# Reading a minibinder's interface, side chain by side chain

Our starting design is a 90-residue helical minibinder that lays its second helix against the target, an oxidoreductase-like domain-containing protein from Gammaproteobacteria.

Here is the target: MSIKPDRITAMQQIIDAVKAEFPLYQQDTFTCGPDNSCVGCPKKLMDLVDTELQYWQHQLDRGIAPGFDDLNQFGKMCKNVRRALVRNNRITA

And here is the starting binder: SLLAKRAKALGMEILFIIFEILLQEMAGRYVERLRKKSGSKNVEITRENAREFLKEVISLYKDEETRKELEESIEEMVDVAIMILQEYEN

Predicted complex (target, then binder):
């Protein structure tokens, strides 16, 4: 029985939160056209997040804990991607 | 994560999940410093101690944007910080 925080649990919680908020699997919802002024293509951003998410989910399934730097880097990526998605929605909304 | 429940957006939720891990890892060292200063094994964890602890851990972050977000959230984190420090006081 562990009393101290578990980095595996923390990364799992982040993965679950990202899956709940990001439209990772909505095909054809996002398109990046050559004439679009969108900074950071939303589809490519979702593909990036999904790739990293699957990597870490795989590591967690094997009992491999992320380092603190891994948590911060993944978290920062997700935060930056969220900010980009919000900016795009502001233009279209 | 007790801190994550207080977040209003995914970005802060993620940050709080990670920050709470760091608080847990740093708590023992901070409590030992309090014991040394007081000369007593039994120290009271006050809200002032908790704020000082939070500021100290925040200062370890190199990213200025992250530090500002955490600093703006100190009062939201004090009660959780007290709980964390009290576990190490035992």
């Amino acid at each position: 029985m562990s009393i101290k925080p578990d980095r595996i649990t923390a990364m799992q919680q982040i993965i679950d939160a990202v899956k709940a908020e990001f439209p990772l699997y909505q095909q054809d919802t996002f398109t990046c056209g050559p004439d679009n002024s969108c900074v950071g293509c939303p589809k490519k951003l979702m593909d990036l997040v999904d790739t990293e998410l699957q990597y870490w989910q795989h590591q967690l399934d094997r009992g491999i804990a992320p380092g603190f730097d891994d948590l911060n880097q993944f978290g920062k990526m997700c935060k930056n991607v969220r900010r980009a998605l919000v900016r795009n929605n502001r233009i279209t909304a | 994560s007790l801190l994550a429940k207080r977040a209003k957006a995914l970005g802060m939720e993620i940050l709080f999940i990670i920050f709470e891990i760091l608080l847990q890892e740093m708590a023992g060292r901070y409590v030992e410093r309090l014991r040394k200063k007081s000369g007593s094994k039994n120290v009271e964890i006050t809200r002032e101690n908790a704020r000082e602890f939070l500021k100290e851990v925040i200062s370890l972050y190199k990213d200025e944007e992250t530090r500002k977000e955490l600093e703006e959230s100190i009062e939201e984190m004090v009660d959780v910080a007290i709980m964390i420090l009290q576990e190490y006081e035992n």

Every structure and binding outcome we discuss is a computed prediction, with no experiment behind it.

Along helix 2, binder residues L10, I14, I17, I18, I21 and L22 meet a largely nonpolar surface on the target's helices. Binder Q24 rests on P5, in the target's N-terminal loop. Around them, binder E25, D63, E65 and E69 form salt bridges with target R7, K76, R83 and K79, respectively. We compare each design with the best so far, the reference, beginning with this one.

## L10E/E13R/E69H

With L10E/E13R/E69H, predicted affinity falls sharply. In the reference, binder L10 nestles among target A17, V18, E21, F22 and R82, binder E13 grazes A17, and E69 pairs with target K79. The variant cannot be placed reliably. Burying a charge and giving up a salt bridge could both be costly, but we cannot separate the effects.

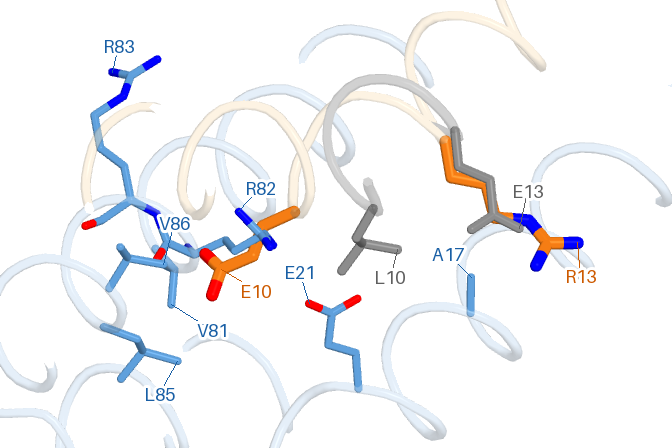
L10E and E13R overlaid on the reference pose near target A17, E21 and R82, with old side chains gray, new ones orange and target residues blue. Throughout, dashed lines are the polar contacts of just the one model drawn; the text counts only contacts that most of the models share.

## A9L

A9L is predicted to be harmful. Binder A9, in the loop before helix 2, only brushes target R82, and with leucine there is no dependable bound structure. Perhaps a bulky hydrocarbon is a poor neighbor for that charged group.

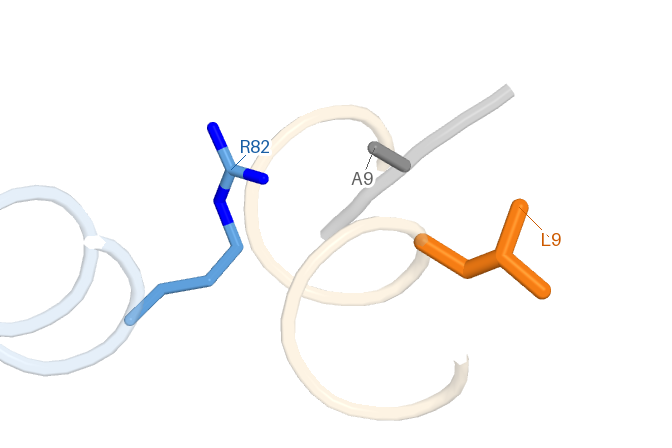
A9L beside target R82.

## A9G/I17M/D63N

A9G/I17M/D63N brings a large fall in predicted affinity. Before the change, binder A9 skims target R82, I17 lies against target A10, Q13 and I14, and D63 bridges to target K76. Afterward, the binder's position is uncertain. Glycine loosens a loop, methionine is more flexible than isoleucine, and asparagine removes a charge, so any of them might contribute.

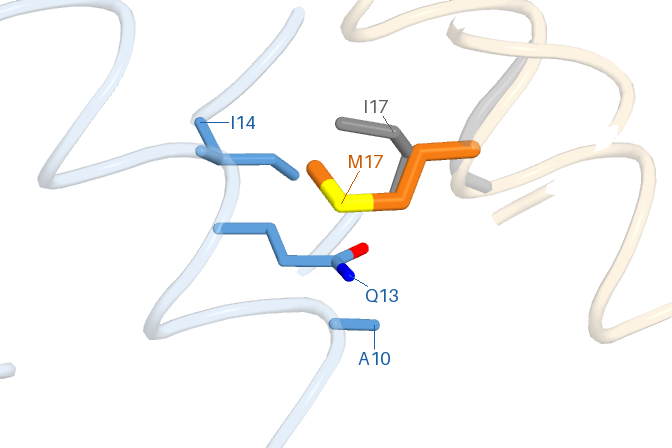
I17M superimposed on the reference pose, with target A10, Q13 and I14.

## E69Y

On its own, E69Y is predicted to be very harmful. The glutamate on binder helix 4 pairs with target K79, whereas the tyrosine design finds no convincing placement. Tyrosine is uncharged, so a reasonable inference is that this lysine needs an acidic partner.

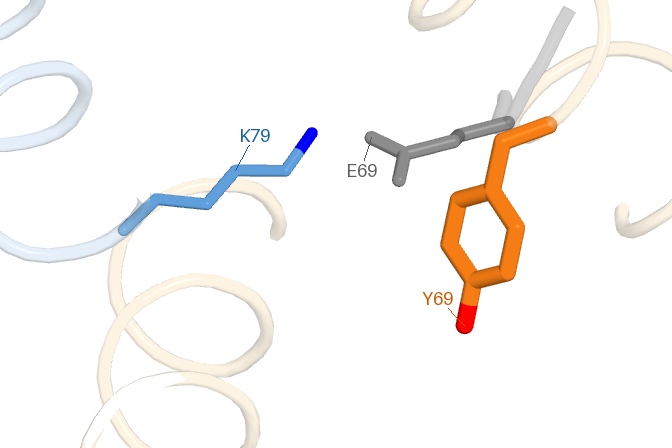
E69Y laid onto the reference pose beside target K79.

## E13L

E13L leaves predicted affinity about where it was. Whether glutamate or leucine, this helix 2 residue makes only glancing contact with target A17, so the added hydrophobic surface seems to find little to cover. We keep the starting design as the reference.

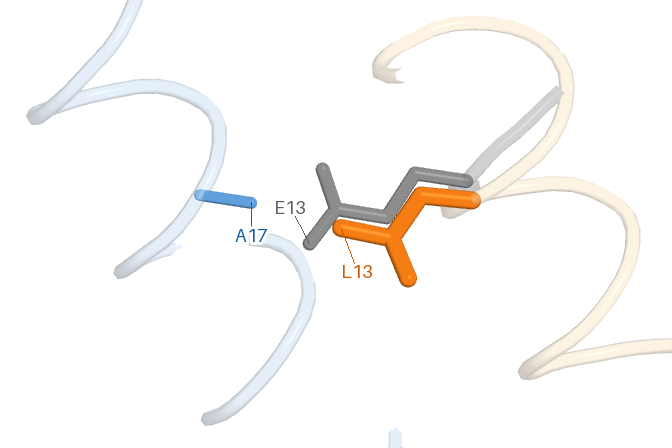
E13L next to target A17.

## E13V/Q24I/D63W

Predicted affinity falls with E13V/Q24I/D63W. The original residues graze target A17, rest on target P5 and pair with target K76, respectively; their replacements give no trustworthy arrangement to inspect. Losing the aspartate's charge is a plausible cost, though two new beta-branched residues could also strain helix 2.

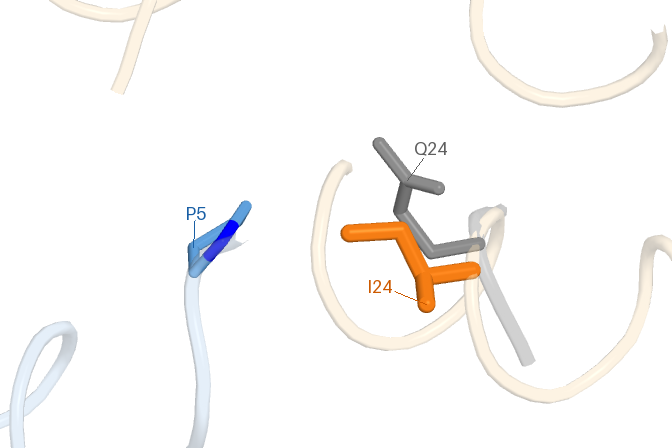
Q24I beside target P5.

## I17S/L22M/D63K

The combination I17S/L22M/D63K is predicted to be strongly harmful. In the reference, binder I17 covers target A10, Q13 and I14, L22 meets target F68, and D63 pairs with target K76. With the variant's docking unresolved, we can only reason from chemistry. Serine offers little nonpolar surface, and lysine puts a positive charge near another, but neither is tested alone.

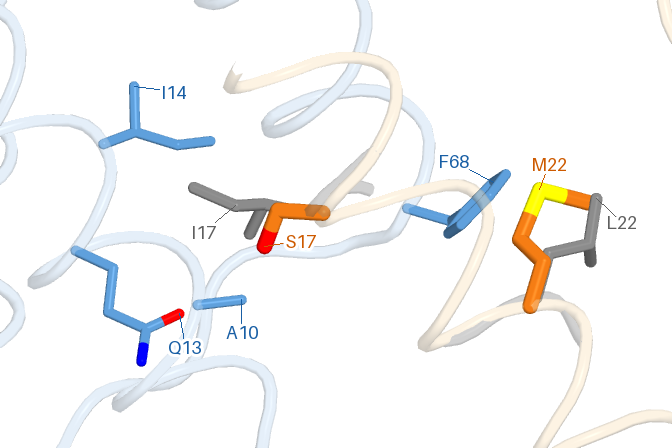
I17S and L22M mapped onto the reference pose, with target A10, Q13, I14 and F68.

## Q24W

With Q24W, predicted affinity rises sharply. Glutamine, on helix 2, contacts just target P5, while tryptophan spreads across I3, K4 and P5 of that loop. Binder E87 also picks up a contact with target I3. The broad indole ring probably gives the loop a flat surface to lie against. This design becomes the reference, and W24 carries forward.

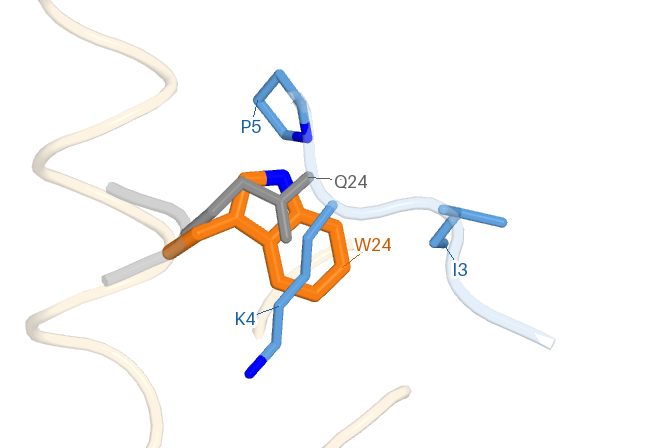
Q24W with target I3, K4 and P5.

## I18A

I18A lowers predicted affinity. From the middle of helix 2, isoleucine reaches target I14, F68, L71 and N72; alanine merely brushes F68 and L71. Binder L10 also loses its contact with target V18. The likely explanation is that a methyl group leaves this hydrophobic space underfilled, and the reference keeps I18.

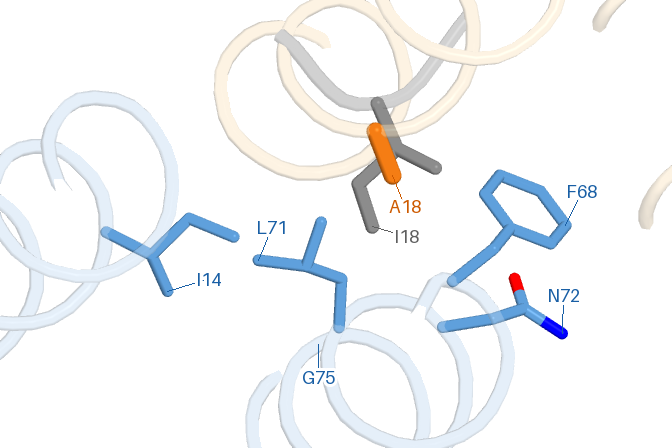
I18A among target I14, F68, L71, N72 and G75.

## I14W

I14W is predicted to do substantial harm. The binder's I14 sits against the target's own I14 and G75, and with tryptophan no clear binding mode emerges. Glycine lets a neighboring helix approach closely, so there may simply be no room for an indole here.

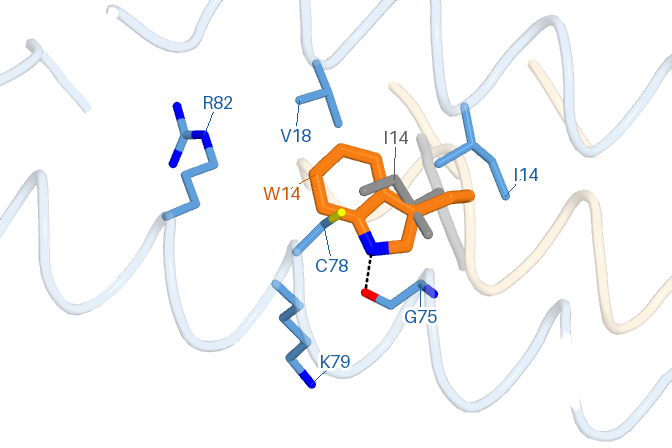
Binder I14W amid target I14, V18, G75, C78, K79 and R82.

## A9N

A9N is predicted to be helpful. Where alanine hardly reaches target R82, asparagine settles against it. Leucine is of similar size and fared poorly in the starting design, which suggests that the polar amide suits this arginine, although we cannot claim a specific hydrogen bond. N9 joins W24 in the reference.

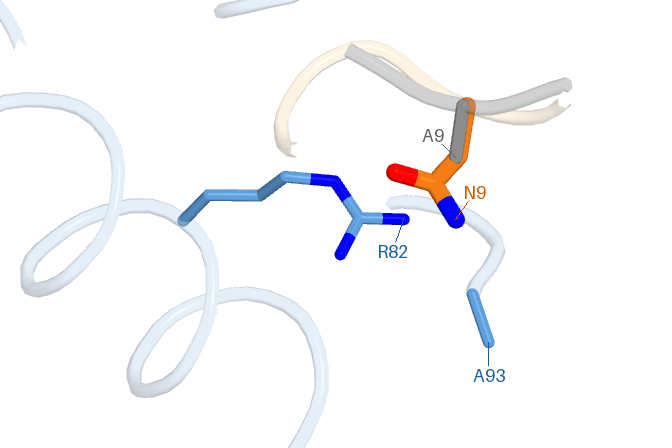
A9N with target R82 and A93.

## N9S

When we make the comparison with N9S, predicted affinity falls. The asparagine's packing against target R82 dwindles to a light touch. Serine is polar too, but shorter, so reach appears to matter alongside polarity. N9 stays.

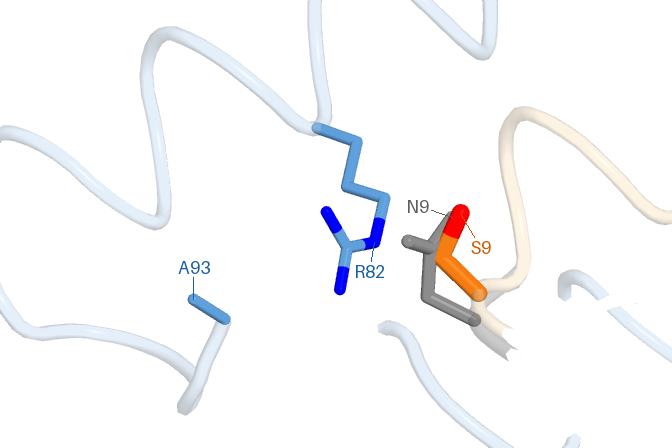
N9S with target R82 and A93.

## I21V/R35K/V57A

Predicted affinity rises with I21V/R35K/V57A. In the current reference, binder I21 contacts target P5, R7, A10 and F68, while valine retains only P5. Binder positions 35, on helix 2, and 57, on helix 3, have no lasting target contact before or after. Elsewhere, binder Y61 now meets target F68, and E65 gains a salt bridge to target K76.

The binder may be seating itself a little differently, but the local contacts do not explain the gain, and no single substitution can take the credit. All three enter the reference.

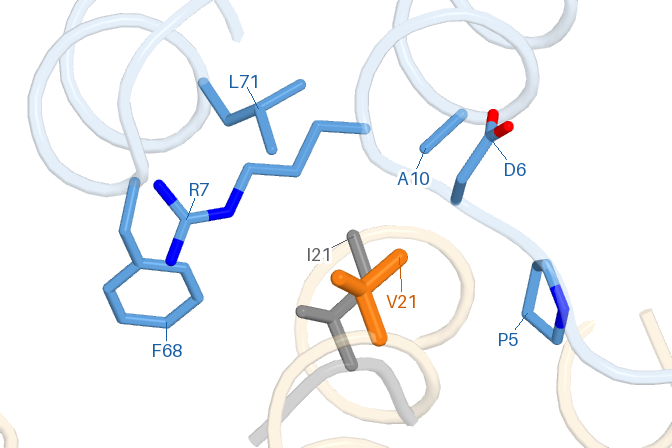
I21V among target P5, D6, R7, A10, F68 and L71.

## E13Y/E20K/E65S

E13Y/E20K/E65S sends predicted affinity steeply down. Binder Y13 makes fuller contact with target A17 than glutamate does, and K20, like E20, lies on target P5. Serine at 65, however, gives up the salt bridges to target K76 and R83, and binder Y61 comes away from target F68. The lost bridges are a natural suspect, though all three substitutions remove negative charge from a binder facing several basic residues.

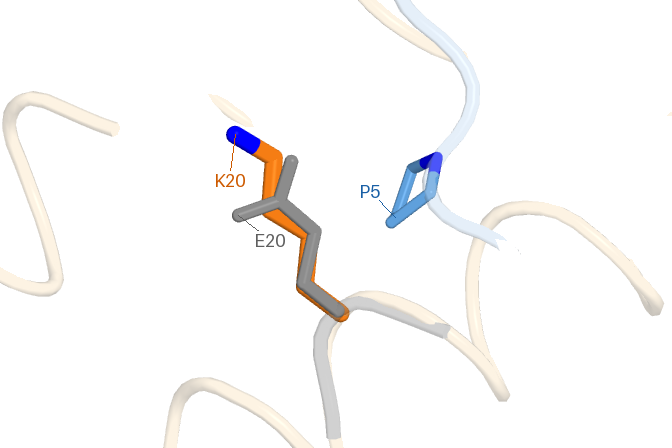
E20K beside target P5.

## S1A/N9I/L10F

Together, S1A/N9I/L10F are predicted to be harmful. Binder residue 1 grazes target Q13 either way. Isoleucine at 9 loses the asparagine's contact with target R82, while F10 keeps the leucine's partners and adds target C78. The bridge from binder E65 to target K76 also disappears. Whatever the phenylalanine itself contributes, its wider reach does not rescue this design.

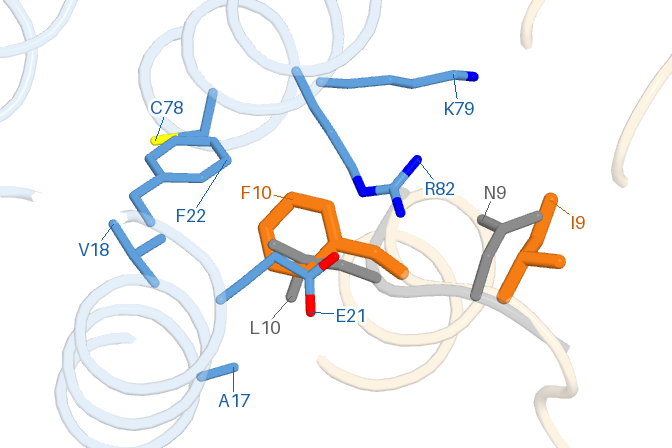
L10F and N9I near target A17, V18, E21, F22, C78 and R82.

## E13L/Y30F/N49Q

E13L/Y30F/N49Q is predicted to be harmless, with no clear benefit. Leucine at 13 again only skims target A17, as glutamate does, and binder positions 30 and 49 form no persistent target contact in either version. Binder E87 gains a contact with target I3, apparently to little effect. The reference is unchanged.

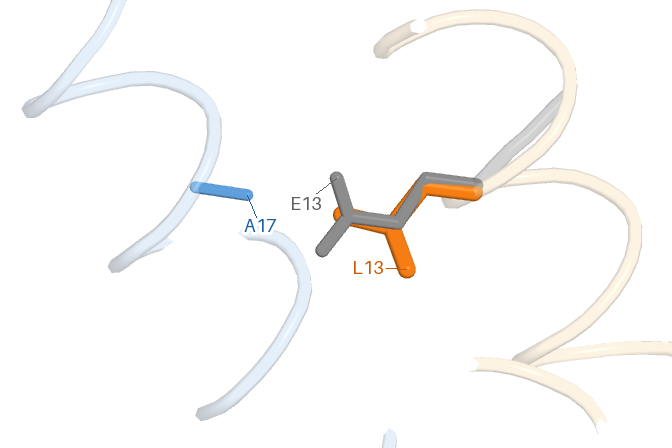
E13L beside target A17.

## E20D/V21A/Y88G

For E20D/V21A/Y88G, predicted affinity drops. Shortening binder residues 20 and 21 takes both off target P5, and A21 meets target F68 instead. Glycine at 88 loses the tyrosine's faint contact with target K4 and may weaken helix 4. Target F68 also gains binder E25 as a neighbor but loses I18 and Y61. Poorer packing around P5 and F68 could explain the result, though we cannot assign it to one substitution.

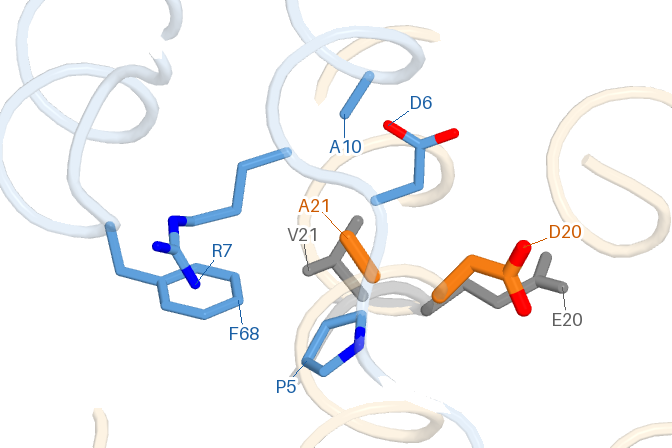
V21A and E20D with target P5, D6, R7, A10 and F68.

## The design with A9N/I21V/Q24W/R35K/V57A

Our best design overall carries A9N/I21V/Q24W/R35K/V57A. Its predicted affinity is far above that of the start, and its interface is modelled with confidence.

Its sequence is: SLLAKRAKNLGMEILFIIFEVLLWEMAGRYVERLKKKSGSKNVEITRENAREFLKEAISLYKDEETRKELEESIEEMVDVAIMILQEYEN

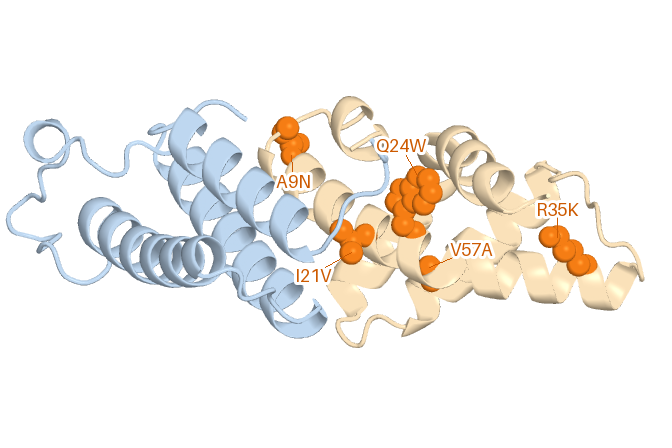
The whole final complex, with the target pale blue, the binder pale orange and side chains that differ from the start as orange spheres.

So what does this target want? The predictions favor a stripe of medium-sized aliphatic side chains on binder helix 2, with L10, I14, I17, I18 and L22 covering the surface around target I14, V18 and F68. Fit appears to matter in both directions, since tryptophan at binder position 14 and alanine at 18 each lower predicted affinity. The case for L10, I17 and L22 rests on their contacts and on combined substitutions.

At one end of that stripe, the predictions favor a broad aromatic, W24, against the target's I3, K4 and P5, with binder E20 and V21 also resting on the proline. Valine is supported only in company with K35 and A57. At the other end they favor N9, polar and long enough to reach target R82, over alanine, serine or leucine. Binder Y61 adds packing on target F68 and N72, while position 13 accepts glutamate or leucine about equally.

Around the edge, the predictions favor acids facing the target's bases: binder E25 for R7, D63 for K76, E65 for K76 and R83, and E69 for K79. Only E69 is tested alone, and E25 is never varied, but every design that removes one of the bridging acids fares worse. The predictions therefore argue against neutralizing or reversing those charges, putting polar residues into the hydrophobic stripe, and overfilling or hollowing out its center.